# Nanobody variants against 5-carboxymethyl-2-hydroxymuconate isomerase

The starting design was a 126-residue nanobody that sat across a mostly helical face of 5-carboxymethyl-2-hydroxymuconate isomerase from Hyphomicrobiales. Every structure and effect described here was predicted, and none was measured.

Target sequence: MPHIVVEYSSEGHARFDVMELMQALHGAAAATGVIEAADIKIRATAFADYLVAGRRDGFCHVSLYLLEGRTPQQKALLSETLRATLAGLLPQTKSLSVDIRDMDAFAYKKRLNAY

Starting design: QVQLVETGGGLVQPGGSLRLSCTASGFTSSILFERWVRQAPGKGLEWLSGILIIISLKTYADSVKGRFTISRDNAKNTLYLQMNSLQPDDTAVYFCAAEGLSELDGPNPNEPYEYWGQGTQVTVSS

Folding the sequences together gives this model.
């Protein structure tokens, strides 16, 4: 049920591979033990038009959506671990950030196709 | 609190090798990410390599990829940088740095807690 959404500037980074970044974010999030690897869905999109503090500096922002009920300590472990992952793969990017968003425990629905 | 101490710098001839060490002490279980950074004379800081401890993910700047290797001995809380094929433009002060968990109710809880060593000089000269 956790969804990870990566939004990033099309420029303003040292060379990186977005698939490698997504694999690292997936692995790091799962390794915290707060969420299960099998439940993670991750995707990324690049923005051609962007400003950081009014300038054309690079950014990468990660939003993690998970079912409500985690403690502030669990959320901080997730967000700080993901921020460290961004810093490792995007060491020259001006702005790196992570946010955690609760999903409604009763309203969130999913279906996995067994075939 | 975390303290970092670098060792292993020195004078080396072009084409030579050095291994830098960075030993962490104090509350080391809070460390999430470690990196090597250098500062050449009159220049700004240059990121070289990092390791995300939880998944042992190693990353490198293009300028050192293939020549430098980062590694970590988790039992000793020691970060290493093996530097091969050194050239005069690798001359710099080399720093290790670490990012750790912050306190939720501390000052600036949205910013990383960063720790830096004192730096070690590497000089590549004939």
């Amino acid at each position: 049920m956790p969804h990870i959404v990566v939004e990033y500037s099309s420029e303003g980074h040292a060379r990186f591979d977005v698939m490698e970044l997504m694999q690292a974010l997936h692995g790091a999030a799962a390794a915290t033990g707060v969420i299960e690897a099998a439940d993670i869905k991750i995707r990324a999109t690049a923005f051609a038009d962007y400003l950081v503090a009014g300038r054309r500096d690079g950014f990468c922002h990660v939003s993690l959506y998970l079912l409500e009920g985690r403690t502030p300590q669990q959320k901080a472990l997730l967000s700080e671990t993901l921020r460290a992952t961004l810093a490792g793969l995007l060491p020259q990017t001006k702005s790196l950030s992570v946010d955690i968003r609760d999903m409604d425990a009763f309203a969130y629905k999913k279906r996995l196709n067994a075939y | 609190q975390v303290q970092l101490v670098e060792t292993g710098g020195g004078l080396v001839q072009p084409g030579g090798s050095l291994r830098l060490s960075c030993t962490a002490s104090g509350f080391t279980s809070s460390i999430l990410f470690e990196r090597w950074v250098r500062q050449a004379p009159g220049k700004g800081l240059e990121w070289l390599s990092g390791i995300l401890i939880i998944i042992s993910l190693k990353t490198y700047a293009d300028s050192v990829k293939g020549r430098f290797t980062i590694s970590r001995d988790n039992a000793k809380n020691t970060l290493y940088l093996q530097m091969n094929s050194l050239q005069p433009d690798d001359t710099a002060v080399y720093f290790c740095a670490a990012e750790g968990l912050s306190e939720l109710d501390g000052p600036n809880p949205n910013e990383p807690y960063e720790y830096w060593g004192q730096g070690t000089q590497v000089t590549v000269s004939s």

Numbering is sequential along each chain, with no antibody scheme applied. The binder's CDR2 laid Leu52, Ile54, Ile55 and Leu57 over a largely nonpolar patch that included target Ala28, Ala84 and Leu89. CDR3 supplied polar contacts, with Glu99 forming a salt bridge to target Arg83 and Ser102 hydrogen bonding to target Glu80.

## Threonine at 52, phenylalanine at 57, proline at 102

The first design put threonine in place of Leu52, phenylalanine in place of Leu57 and proline in place of Ser102. On the target, Leu52 had touched Ala84 and Thr85, Leu57 had met Leu89, and Ser102 had bonded to Glu80. The combination was computed to be highly unfavorable, and no reliable binding arrangement emerged. Proline lacks both a hydroxyl and a backbone NH, which may have mattered, but its effect was not isolated.

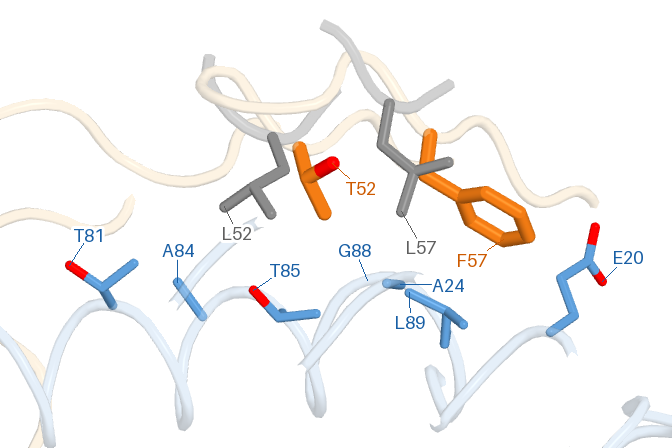
Threonine in place of Leu52 and phenylalanine in place of Leu57 near target Ala84, Thr85 and Leu89, with old side chains gray, new ones orange and target residues blue. Each close-up shows one of several predicted models, with close polar atoms joined by dashes; the text counts only contacts that most of the models share.

## Lysine at 102

Lysine went in place of Ser102, which had bonded to target Glu80 through both backbone and side chain. Predicted affinity was lower. Only the backbone bond remained, and no salt bridge formed, perhaps because the long, flexible lysine could not position its charge usefully.

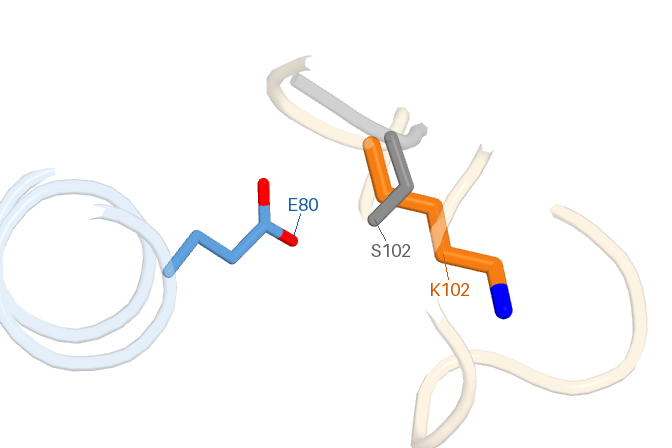
Lysine in place of Ser102, beside target Glu80.

## Histidine at 102

Histidine in place of Ser102 altered the same partner of target Glu80. This change was predicted to be neutral. Histidine also kept only the backbone bond, so losing the serine hydroxyl probably did not explain the lysine result by itself.

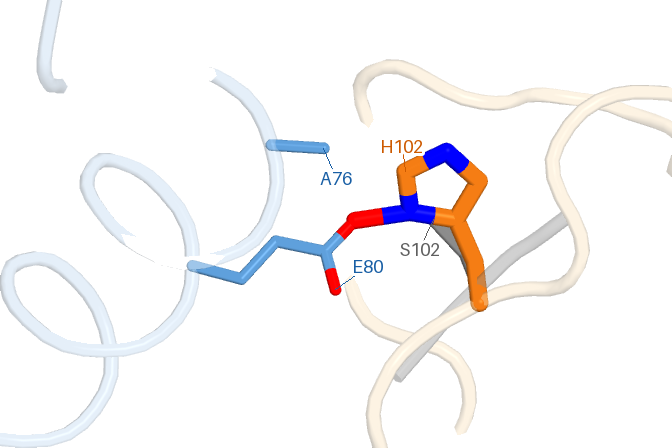
Histidine in place of Ser102, with target Ala76 and Glu80.

## Isoleucine at 57, tyrosine at 59, tryptophan at 111

This design had isoleucine in place of Leu57, tyrosine in place of Thr59 and tryptophan in place of Glu111. Leu57 and Thr59 had rested on target Leu89, Thr59 had also hydrogen bonded to the backbone of target Gly88, and Glu111 had grazed target Arg83. Together the changes were predicted to weaken binding greatly. The binder could not be placed with confidence; crowding by tyrosine was one possible cause among several.

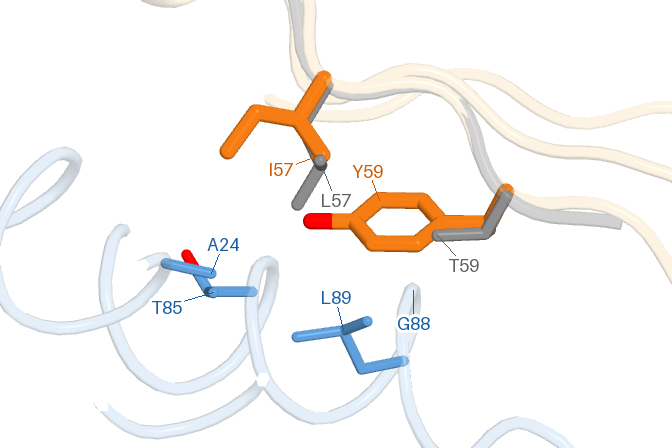
Tyrosine in place of Thr59 and isoleucine in place of Leu57, near target Gly88 and Leu89.

## Tryptophan at 110

Tryptophan was put in place of Asn110, a CDR3 residue whose backbone bonded to target Arg83. The change was predicted to be harmless but brought no gain. The bond persisted, presumably because it did not depend on the side chain.

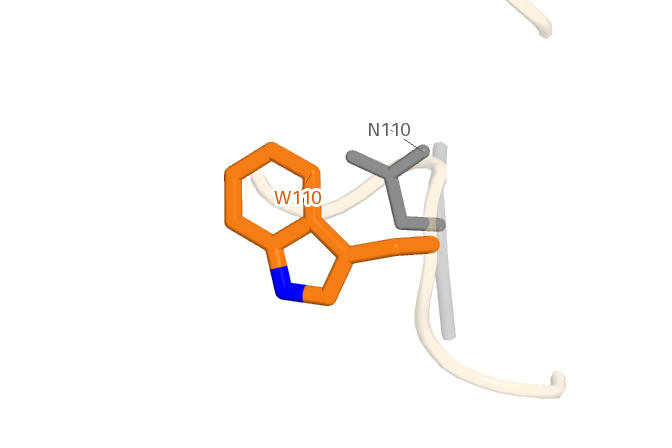
Tryptophan in place of Asn110, with no target residue near enough to draw.

## Phenylalanine at 52

Phenylalanine in place of Leu52 enlarged the side chain lying against target Ala84 and Thr85. Predicted affinity was far lower, and the modelled complex was uncertain. The rigid ring may have been too large to fit so close to the helix.

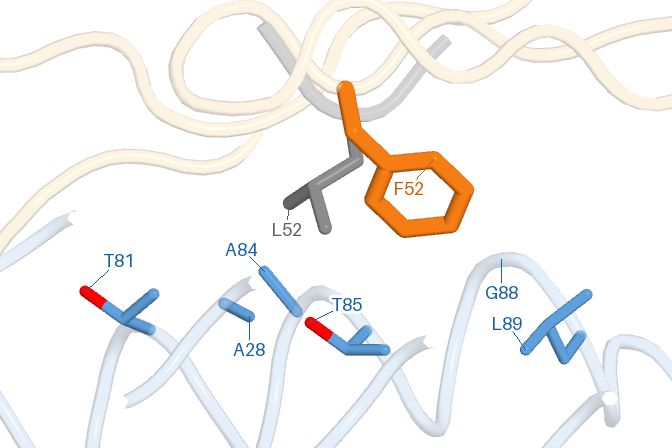
Phenylalanine in place of Leu52, among target Ala84, Thr85 and Gly88.

## Asparagine at 52 and 101, leucine at 54

Next came asparagine in place of Leu52, leucine in place of Ile54 and asparagine in place of Leu101. Their target partners had been Ala84 and Thr85 for Leu52; Ala28, Ala31 and Thr32 for Ile54; and Leu77 and Glu80 for Leu101. The set was predicted to be strongly deleterious and gave no dependable contacts. Polar amides plausibly suited these packing sites poorly, although the changes could not be judged separately.

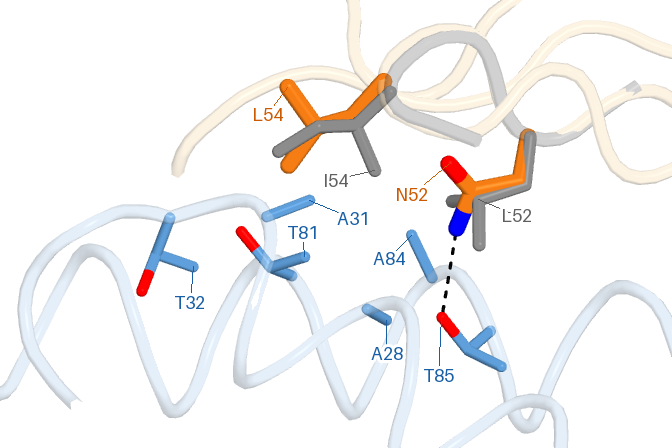
Leucine in place of Ile54 and asparagine in place of Leu52, near target Ala28, Thr32 and Ala84.

## Phenylalanine at 52 and 104, valine at 101

Phenylalanine in place of Leu52 returned, with valine in place of Leu101 and phenylalanine in place of Leu104. These leucines had lined the target from Thr85 back to Pro72 and Gln73, where Leu104 sat. The design was computed to be very unfavorable, with no trustworthy placement. Phenylalanine at 52 had done likewise alone, so little could be inferred about its companions.

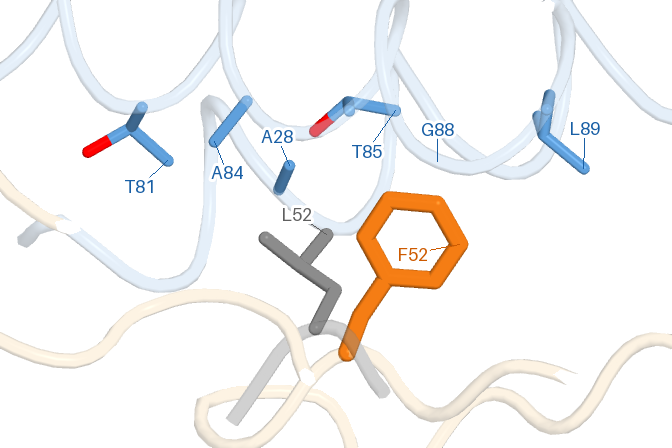
Phenylalanine in place of Leu52, with target Thr81, Ala84 and Thr85.

## Serine at 33

Serine in place of Phe33 removed a CDR1 ring that had covered target Ala84, Ala87 and Gly88. Predicted affinity was about the same. Serine only brushed Ala84, but binder Leu32 now leaned on that residue and may have compensated.

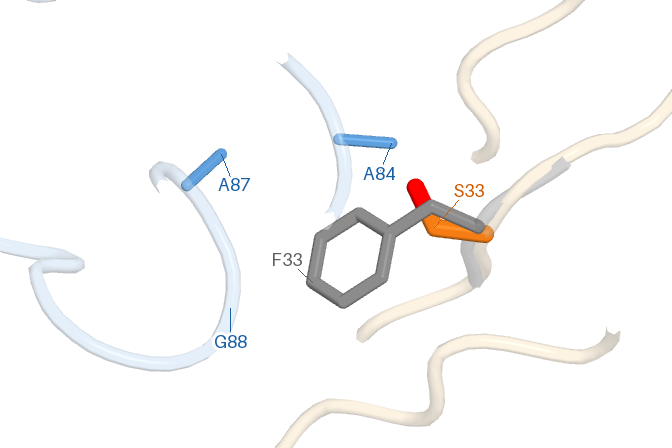
Serine in place of Phe33, facing target Ala84, Ala87 and Gly88.

## Histidine at 59

Histidine went in place of Thr59, which had nestled against target Gly88 and Leu89 and bonded to the glycine's backbone. This was predicted to be harmful, leaving the starting design as the running best. The binder's position became uncertain, possibly because the ring could not reproduce threonine's close fit and hydrogen bond.

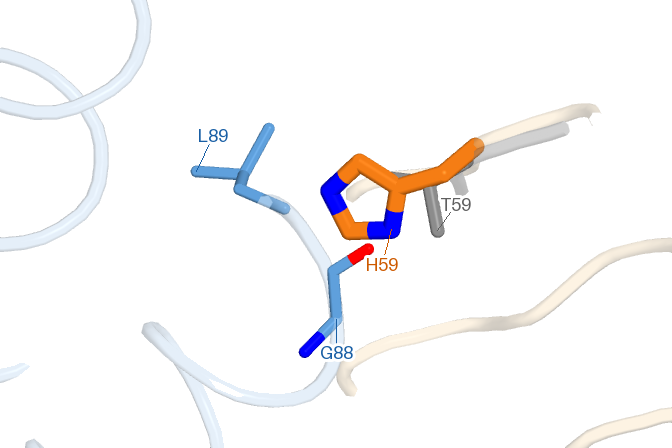
Histidine in place of Thr59, beside target Gly88 and Leu89.

## Isoleucine at 52, aspartate at 114

This design paired isoleucine in place of Leu52 with aspartate in place of Glu114. Leu52 had contacted target Ala84 and Thr85, while Glu114 had no lasting target partner. The pair was predicted to strengthen binding greatly and became the running best.

Ile52 lay against target Thr85, Gly88 and Leu89, and binder Leu32 took up contact with target Ala84. Asp114 made no steady contact. Isoleucine branches nearer the backbone than leucine and may have fitted the helix better at the same size, though a contribution from aspartate could not be excluded.

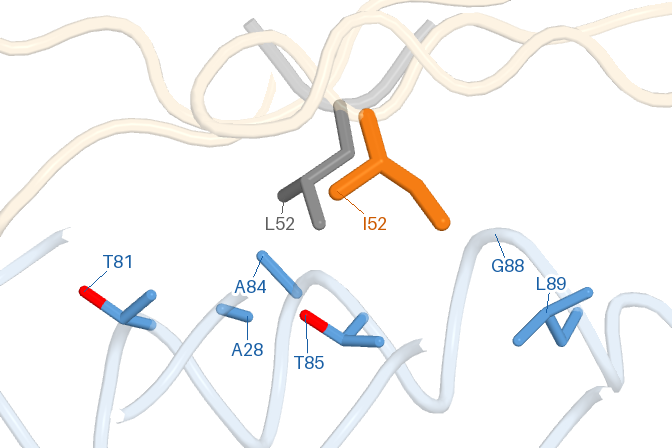
Isoleucine in place of Leu52, near target Thr85, Gly88 and Leu89.

## Lysine at 113

On that running best, lysine went in place of Tyr113, a CDR3 residue without persistent target contact. The change was predicted to be beneficial and was carried forward. Lysine found no steady partner either, and binder Leu32 and Glu99 lost their packing against target Ala84. The contacts did not explain the gain.

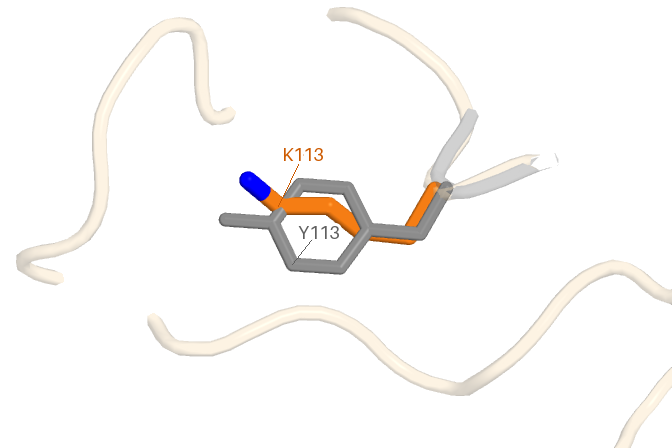
Lysine in place of Tyr113, with no target residue close enough to show.

## Tyrosine at 33, alanine at 100, aspartate at 106

Tyrosine in place of Phe33 came with alanine in place of Gly100 and aspartate in place of Gly106. Phe33 had covered target Ala84, Ala87 and Gly88, Gly100 had skimmed target Glu80, and Gly106 had made no stable contact. Predicted affinity was higher, and all three changes joined the running best.

Tyr33 kept the ring's packing and added a hydrogen bond to the backbone of target Ala87. Ala100 and Asp106 gained no contacts. Elsewhere, binder Thr59 picked up packing with target Gly88, also seen at the start, and binder Leu104 lost target Pro72. The new bond was a plausible source of the gain, but tyrosine was not tested alone.

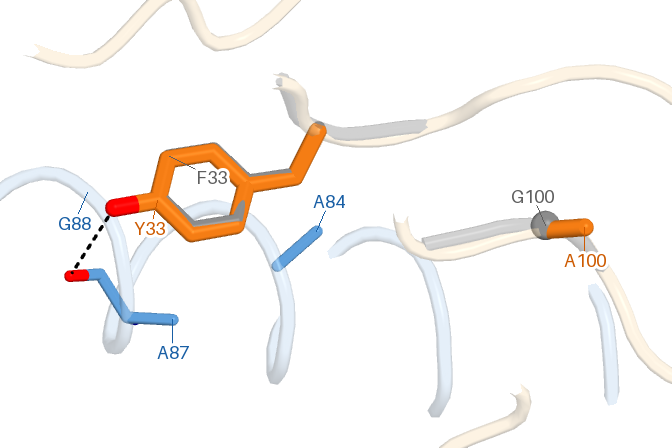
Tyrosine in place of Phe33 and alanine in place of Gly100, with target Ala84, Ala87 and Gly88.

## Phenylalanine at 57

Phenylalanine in place of Leu57, a neighbor of target Leu89, now appeared alone. It was predicted to be neutral and was not kept. The ring held Leu89 and also reached target Glu20, suggesting spare room but little reward for filling it.

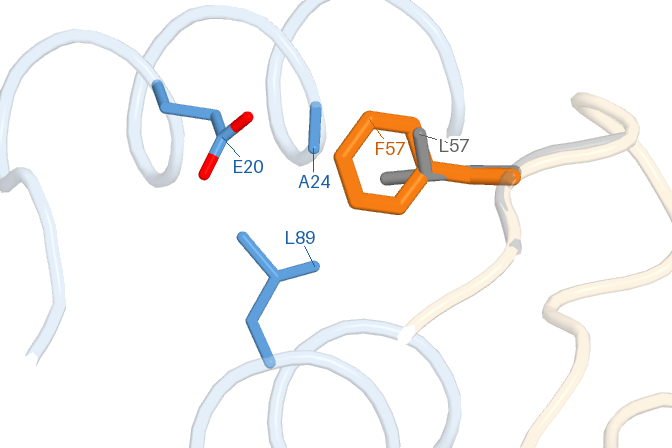
Phenylalanine in place of Leu57, near target Glu20, Ala24 and Leu89.

## Valine at 104

Valine in place of Leu104 shortened the side chain resting on target Gln73. Predicted affinity was essentially unchanged, and leucine stayed. Valine scarcely reached Gln73, so that contact probably contributed little.

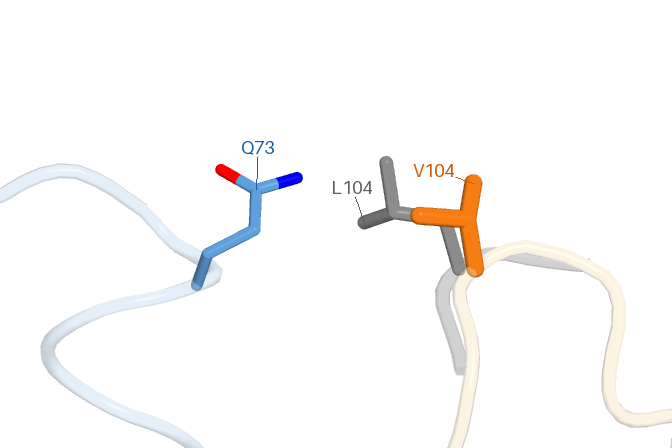
Valine in place of Leu104, beside target Gln73.

## The resulting design and the target's preferences

The best design overall carried Tyr33, Ile52, Ala100, Asp106, Lys113 and Asp114. Its predicted affinity was far higher than that of the start, and its confidently modelled interface included a salt bridge from framework Asp62 to target Arg15.

Final design: QVQLVETGGGLVQPGGSLRLSCTASGFTSSILYERWVRQAPGKGLEWLSGIIIIISLKTYADSVKGRFTISRDNAKNTLYLQMNSLQPDDTAVYFCAAEALSELDDPNPNEPKDYWGQGTQVTVSS

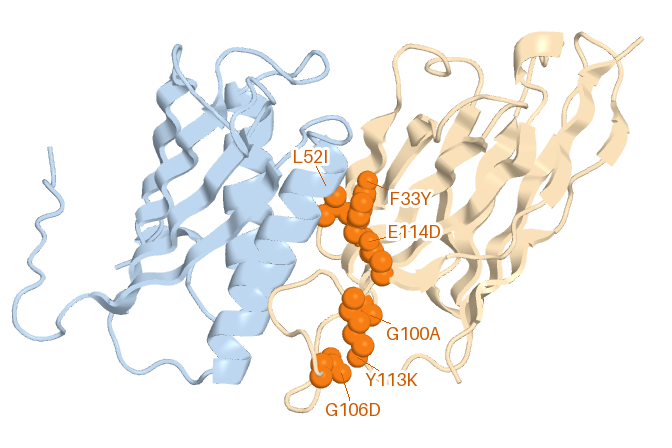
The whole final complex, with the target pale blue, the binder pale orange and side chains that differ from the start as orange spheres.

The predictions favored a binder with aliphatic side chains at 52, 54 and 55 against the target's alanine-rich helices, and leucine or phenylalanine at 57. Around them, the favored design kept Thr59 bonded to the backbone of target Gly88, Glu99 paired with target Arg83, Leu101 on target Leu77 and Ser102 on target Glu80. Isoleucine at 52 and tyrosine at 33 were each favored in combination with other changes, and lysine at 113 was favored alone, for no evident structural reason.

Histidine at 102, valine at 104 and tryptophan at 110 were computed to be tolerated. The predictions argued against phenylalanine at 52, histidine at 59 and lysine at 102 and, less certainly, against polar side chains at 52 or 101.